# Side-chain recognition between a minibinder and a DUF3347 protein

The target is a DUF3347 domain-containing protein from Bacteroidota, and the sequence used here may represent a single domain of it. Its binding site is built mainly from loops, which present hydrophobic side chains alongside several lysines.

Target sequence: MKKLVFIWIMLSGFSTFAQNTKLHYDNYINAKTALVNSDNKTAEKAISTFYEAIKNDDNFTQKAQLQKAAEKLTKASNDLEKQRAAFNEVSTIMWKLVKNSDKVNHVVYYQYCPMKKSYWLSNEKEIKNPYYGSSMLTCGKVAETKK

The starting binder, a helical protein of 87 residues: SELLRQKRLFKEIIKDFLDWARDAVRNGEFAEEEMLYYARLWKNLYRRLLRKARRWGDMEFAREFEKAYRDFLREARKIMRELRRQQ

Backbone model:
Amino acid sequence: MKKLVFIWIMLSGFSTFAQNTKLHYDNYINAKTALVNSDNKTAEKAISTFYEAIKNDDNFTQKAQLQKAAEKLTKASNDLEKQRAAFNEVSTIMWKLVKNSDKVNHVVYYQYCPMKKSYWLSNEKEIKNPYYGSSMLTCGKVAETKK
Amino acid sequence: SELLRQKRLFKEIIKDFLDWARDAVRNGEFAEEEMLYYARLWKNLYRRLLRKARRWGDMEFAREFEKAYRDFLREARKIMRELRRQQ
């Protein structure tokens, strides 16, 4: 009977599920960093990696919303302005996912630029704005902190 | 072109700042120090973009940047006067 294989699959799935939020967050941070640096080639690659990981994840809270927002972001390929415009929706959904997660086990700063009316997440308290990049790098403030 | 992208970004930032400043005055949610901080960031951006436009040799864009800066100063002074009236 295949009960042992079924149990092993269930345990493997649980372990994979436990790591996926951190993976999605780390992929998000790579995309954010590329937008901060105005690096179009790196941003395109990081956004693709982020979207593919979300698409290939079986199920998690906010998957439908996050996958749809990430798809919009990929469709802005090779265009920093369009990528930046789509990035806020991804950021707000990522915060909902990360804020209540025990799988992202470190401080995360939810940052906000009042001029752009847009949010992002950061490992660092220092403001590095992904919507303006170097043009207005320090435009923002910490809106909320996950401890 | 890169200059055209920088011109669009510059106009976007001017609009974003003025919209934010007007909303802050209208809603009574103003902090003069915050407004001055962001106005300084804008001034630094303007100076960098003006130097770029001149270095690219595009005097039409340089004149557009100078006009946008003068218009911004005019609008910012109006906003600051309104802010002081409201205390």

All structures and outcomes described here are predictions, with no affinity measurements behind them.

In the starting model, binder helix 1 lies against the target's Pro114, Met115, Tyr132 and Met136 and forms salt bridges with Glu81, Lys116 and Lys117. Helix 2 follows the target segment from Ser134 to Lys141. Each candidate makes one replacement in the current lead, the best design so far, and is judged against it.

## The helical contact face and the framework around it

The first candidate, W20Q, replaces a helix 1 tryptophan that rests against the target's Pro114 and Met115. It is strongly disfavored by the calculation. No reliable binding pose emerges, so Gln20 cannot be assigned contacts. Proline rings and methionine side chains both pair well with aromatic faces, and a flexible, polar amide probably cannot stand in for the indole.

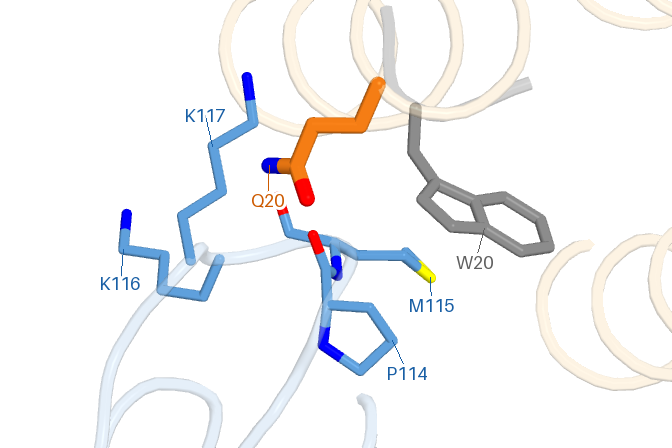
W20Q laid onto the earlier design's pose, with the old side chain in gray, the new one in orange, and target residues Pro114, Met115, Lys116 and Lys117 in blue. The close-ups each come from a single predicted structure, whose polar contacts are dashed; only those that persist from model to model count as bonds in the text.

F61M alters binder helix 3, where Phe61 has no persistent contact with the target. The candidate ranks better and becomes the current lead. Met61 also stays off the target, but the binder's Tyr38 gains a hydrogen bond to the backbone of target Gly140, while its Arg48 loses one to the backbone of Ser135. A change in the binder's own packing may be responsible, although the contacts do not establish a cause.

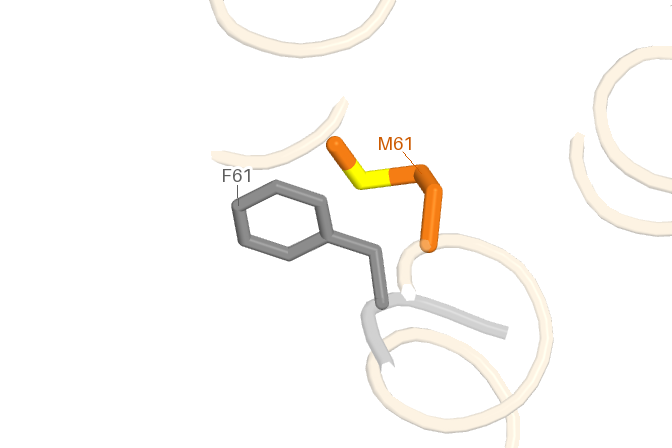
The F61M replacement, with no target residue near enough to be drawn.

In helix 2, L41M replaces a leucine that sits against target Met136 in the current lead. The candidate scores far below the lead. Met41 reaches Thr138 and Cys139 as well as Met136, yet the bond from binder Tyr38 to Gly140 disappears. Touching more residues need not mean fitting better: the longer, more flexible chain may disturb how the helix sits on the loop.

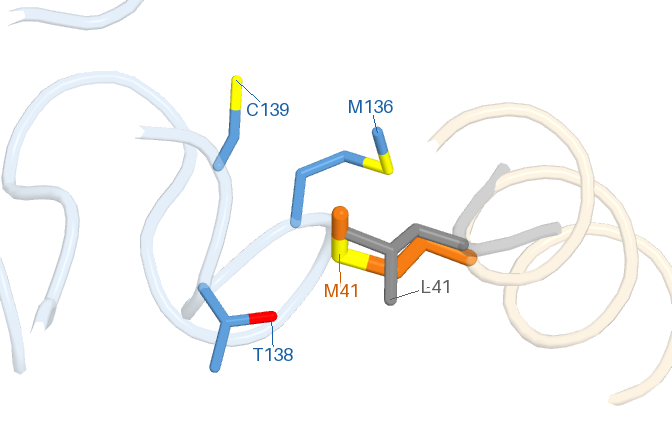
L41M beside target residues Met136, Thr138 and Cys139.

Leu9 of binder helix 1 only grazes the target's Tyr132 and Ser135, and L9F puts an aromatic ring in its place. This is predicted to diminish binding sharply. The complex can no longer be modelled with confidence, which suggests that the size or shape of this side chain matters more than its light contacts imply.

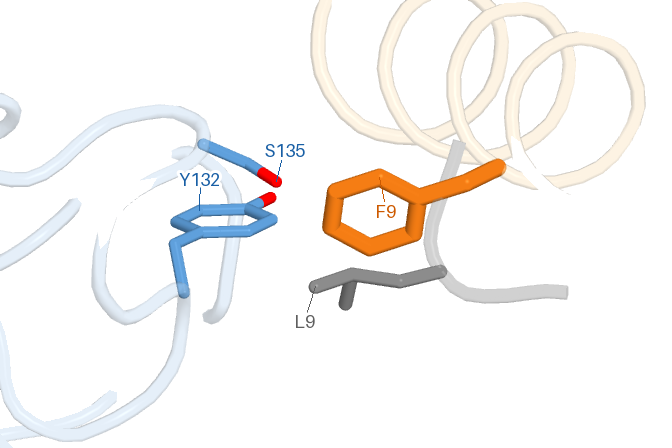
L9F with the target's Tyr132 and Ser135.

W56A trims a helix 2 tryptophan that makes no lasting contact with the target. The replacement is predicted to be beneficial and joins F61M in the current lead. Ala56 makes no such contact either, so the interface offers no explanation. Alanine's strong preference for helices is one possible contribution.

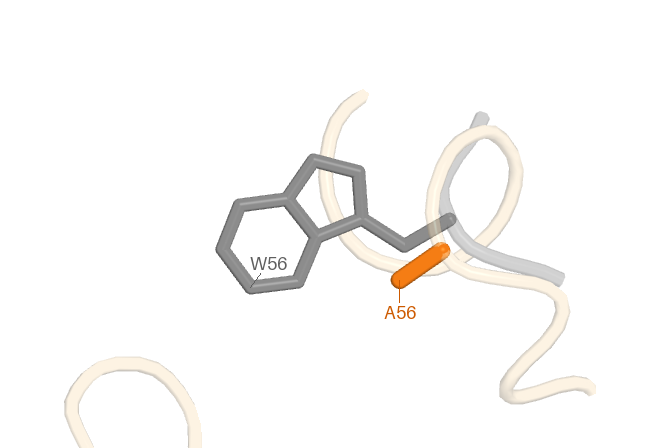
The W56A replacement, with no target residue within drawing range.

## Side chains along the two methionine loops

L41V shortens the binder's Leu41, which now rests on target Met136 and Thr138. The candidate ranks far worse. Val41 has no stable contact with the target, and binder Tyr38 loses both its packing against Pro114 and its bond to Gly140. Valine is probably too short to reach the loop, and the effect appears to spread to the neighboring helical turn.

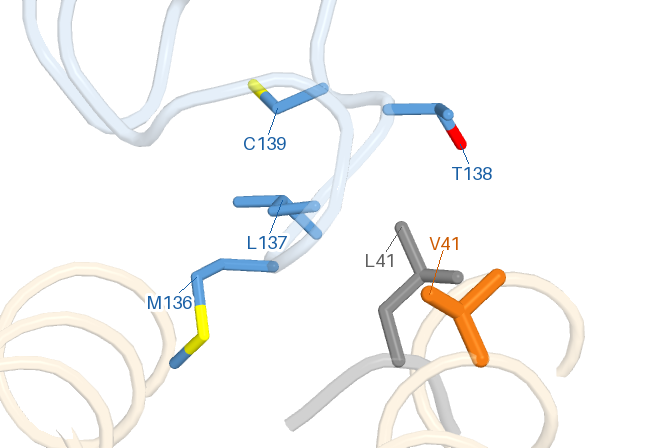
L41V with target residues Met136, Leu137, Thr138 and Cys139.

The binder's Tyr37 forms a hydrogen bond with target Thr138, and Y37F removes its hydroxyl while keeping the ring. The calculation strongly disfavors the change. Phe37 merely brushes Thr138. One possible reading is that a large hydrophobic ring with no polar attachment is poorly suited to this spot.

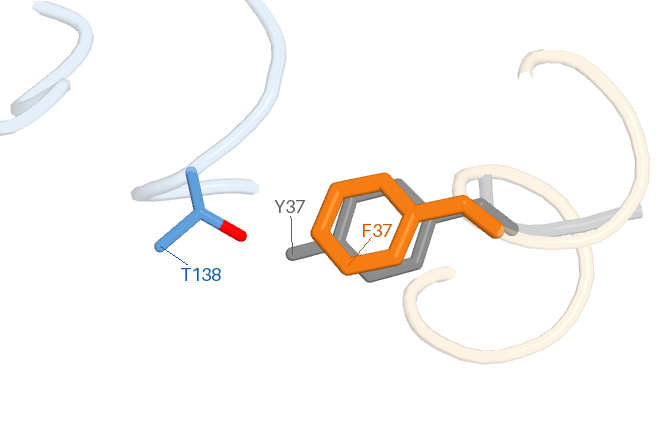
Y37F next to the target's Thr138.

Y38T replaces a binder tyrosine that lies against target Pro114, Met115 and Cys139 and bonds to the Gly140 backbone. It is predicted to be highly deleterious. Thr38 retains only a glancing contact with Met115, and the salt bridge from binder Arg8 to target Glu81 is also lost. Tyrosine spans both loops, whereas threonine, despite its hydroxyl, apparently lacks the reach and flat surface to do so.

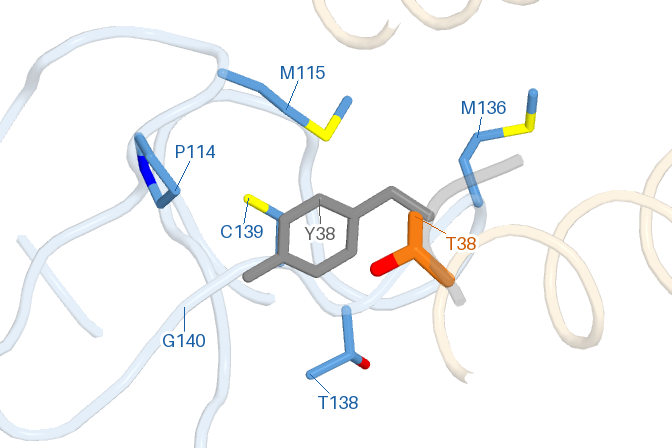
Y38T among target residues Pro114, Met115, Met136, Thr138, Cys139 and Gly140.

W20I sets an aliphatic side chain where the binder's Trp20 covers target Pro114 and Met115. The candidate scores far below the current lead and yields no dependable pose. Taken together with W20Q, this suggests that hydrophobicity alone is insufficient and that the patch calls for the breadth of the indole ring.

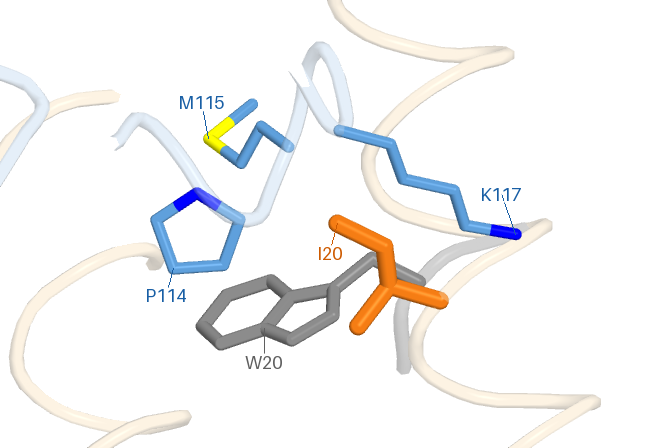
W20I with the target's Pro114, Met115 and Lys117.

L41I exchanges the binder leucine on target Met136 and Thr138 for its isomer. It ranks worse, though by less than the earlier replacements at this position. Ile41 keeps both partners, so lost contacts do not account for the result. Branching closer to the backbone may fit the surface, or the helix itself, less comfortably.

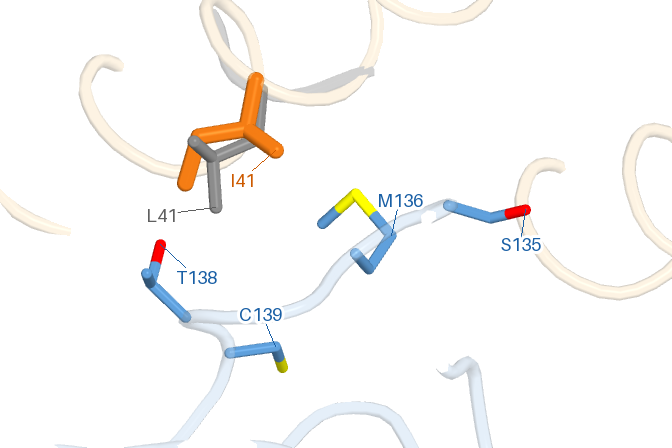
L41I alongside target residues Ser135, Met136, Thr138 and Cys139.

L9S puts a small polar residue in place of binder Leu9, which in the current lead lightly touches target Arg84, Tyr131, Tyr132 and Ser135. Predicted binding falls steeply. As with phenylalanine, no trustworthy pose is obtained. Since both a larger and a smaller residue fare badly, a medium-sized aliphatic chain may be needed to seat helix 1, though such faint contacts leave the mechanism open.

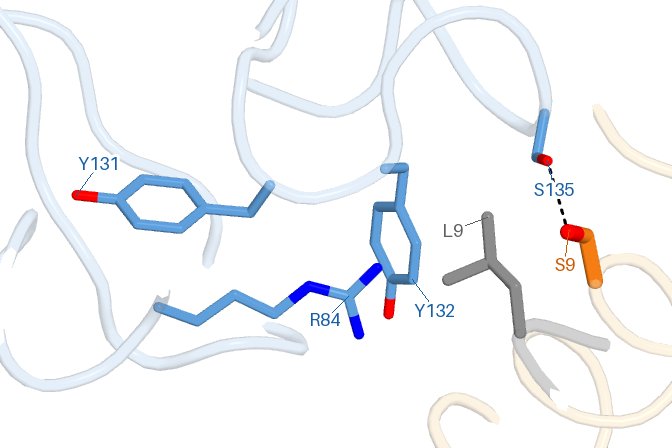
L9S with target residues Arg84, Tyr131, Tyr132 and Ser135.

With L41F, an aromatic ring takes over from the binder leucine that meets target Met136 and Thr138. The candidate is heavily disfavored. Phe41 contacts Met136 and Leu137, while the binder loses the Arg8 salt bridge to Glu81, the Tyr38 bond to Gly140 and the packing of Leu45 on Ser135. Such scattered losses suggest that the ring pushes the binder out of register.

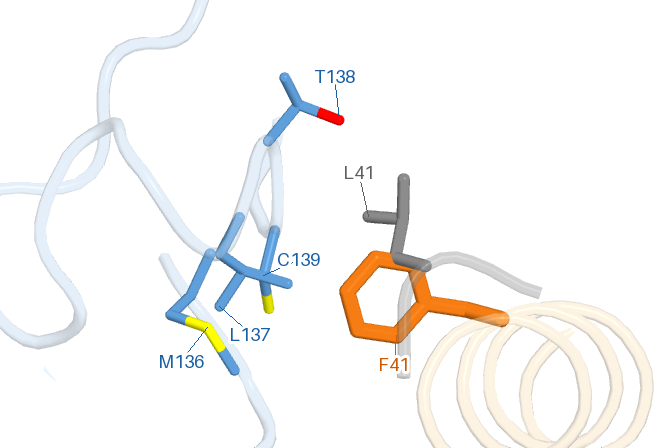
L41F against the target's Met136, Leu137, Thr138 and Cys139.

The adjacent binder residue, Trp42, only skims target Met136, and W42V makes it much smaller. The replacement is predicted to boost binding and is carried forward with F61M and W56A. Val42 packs against Met136, and binder Leu41 gains contact with Cys139. Removing bulk plausibly lets helix 2 settle more closely onto the loop.

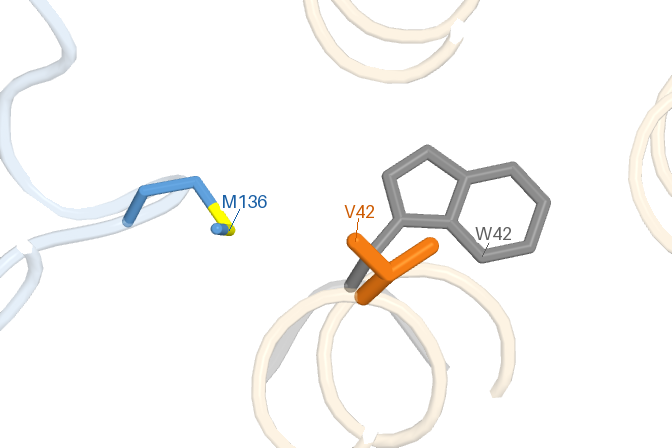
W42V beside target Met136.

## Polar contacts and the rim of the site

D23W replaces a helix 1 aspartate that forms a salt bridge with target Lys117. The effect is predicted to be neutral, and the current lead is retained. Trp23 finds no steady partner on the target. The ion pair seems to contribute little, as is common where water competes for both charges.

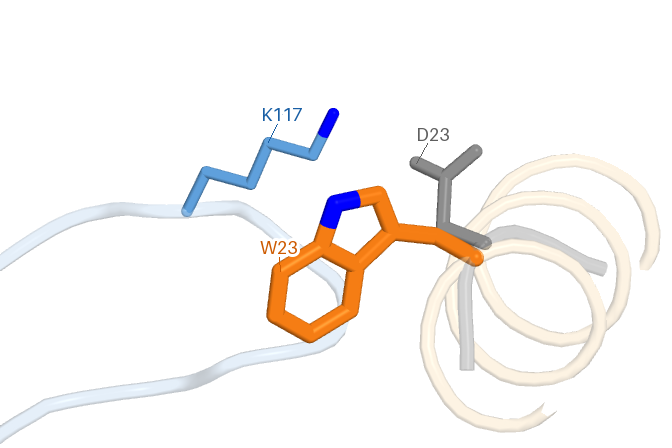
D23W near the target's Lys117.

Y37S swaps the binder tyrosine that bonds to target Thr138 for a short polar side chain. The candidate scores about level with the current lead and is not adopted. Ser37 makes no regular target contact, while binder Leu41 picks up packing on Thr138. The missing hydrogen bond therefore cannot by itself explain the outcome of Y37F. An unanchored ring may be the liability, or the added Leu41 contact may compensate when the ring is gone.

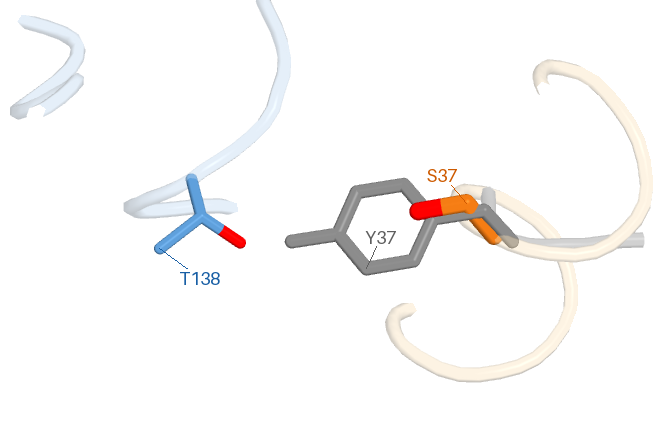
Y37S with target Thr138.

D16K reverses the charge of binder Asp16, which pairs with target Lys116, hydrogen-bonds to Tyr132 and touches Met115. It ranks worse than the current lead. Lys16 keeps only the Met115 contact, and binder Val42 loses its packing on Met136. The binder's Tyr37 and Arg48 gain bonds to the backbones of Thr138 and Ser135, respectively. These apparently do not make up for losing the carboxylate's polar partners and placing a positive charge near Lys116.

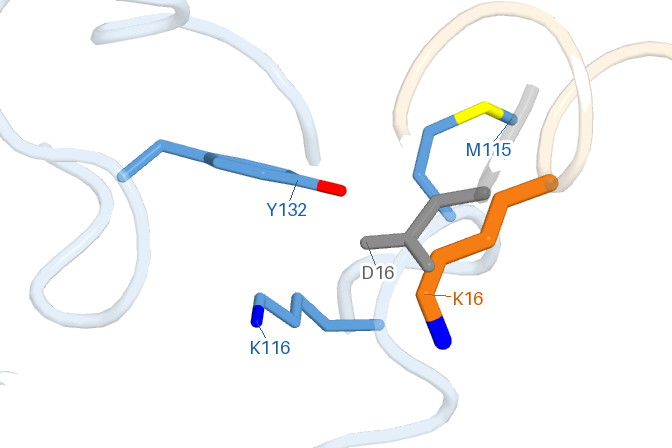
D16K with target residues Met115, Lys116 and Tyr132.

D23N turns the binder carboxylate that pairs with target Lys117 into an amide of similar size. The ranking is essentially unchanged, and the lead keeps its aspartate. Asn23 has no sustained target contact. Two very different residues thus give up this salt bridge without evident cost, which supports the inference that it is dispensable.

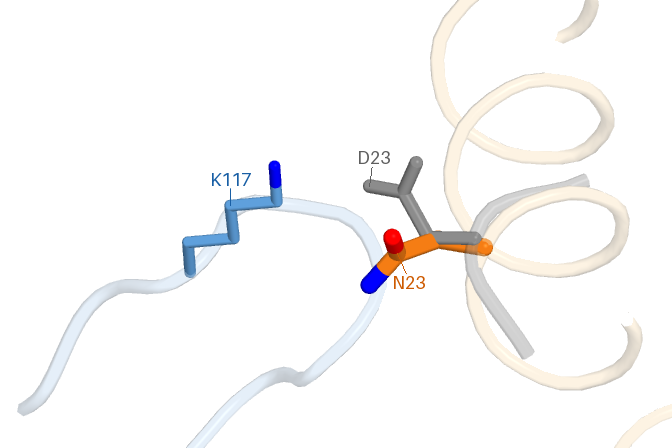
D23N beside target Lys117.

L45F enlarges a helix 2 leucine that leans on target Ser135. The calculation neither favors nor disfavors it, so the current lead stands. Phe45 rests on the same serine, suggesting that this edge of the site has room for a ring but offers it nothing extra.

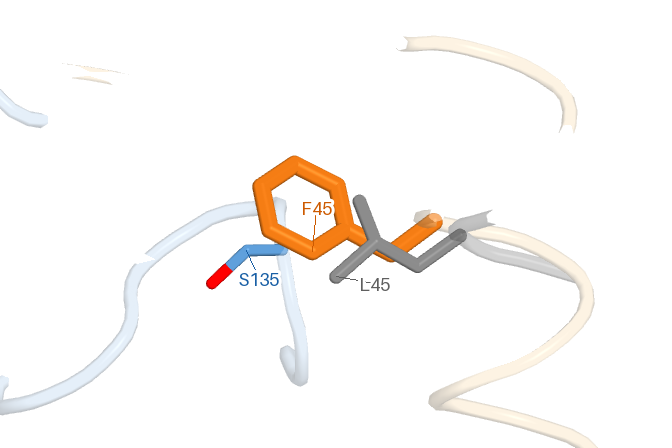
L45F next to the target's Ser135.

## The assembled interface

The best design of the series carries W42V, W56A and F61M. It ranks far better than the starting binder, and its interface is predicted with confidence.

Final sequence: SELLRQKRLFKEIIKDFLDWARDAVRNGEFAEEEMLYYARLVKNLYRRLLRKARRAGDMEMAREFEKAYRDFLREARKIMRELRRQQ

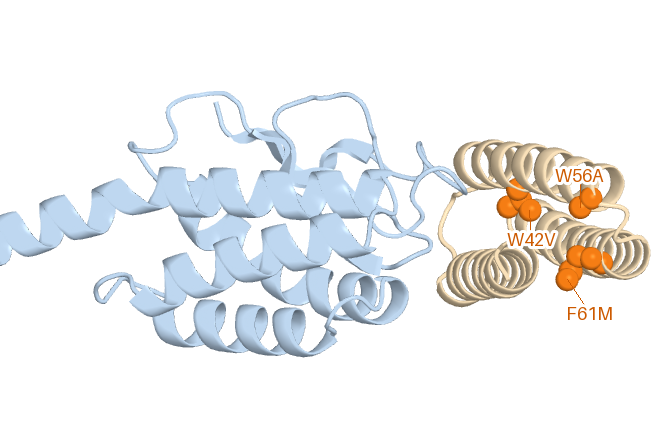
The whole final complex, with the target in pale blue, the binder in pale orange, and the side chains that differ from the start as orange spheres.

The predictions favor a binder that fits closely around the target's Pro114, Met115, Met136 and Cys139. That means broad aromatic side chains at binder positions 20 and 38, tryptophan and tyrosine respectively, and leucine at position 41, where longer, shorter, differently branched and aromatic alternatives all rank lower. Position 9 also prefers leucine despite its light contacts, and compact valine suits position 42 better than tryptophan. The binder's Ile13 and Phe17 add to the modelled hydrophobic face but are untested.

Among the binder's polar positions, the calculation favors keeping Asp16 opposite target Lys116 and Tyr132, whereas position 23 can lose its charge. Position 37 accepts tyrosine or serine, and position 45, at the rim, accepts leucine or phenylalanine. Away from the interface, Ala56 and Met61 are preferred to the original aromatics for reasons the contacts leave unclear. The changes to avoid, on these predictions, are shrinking Trp20 or Tyr38, reshaping Leu9 or Leu41, leaving a bare phenyl ring at position 37, and putting a positive charge at position 16.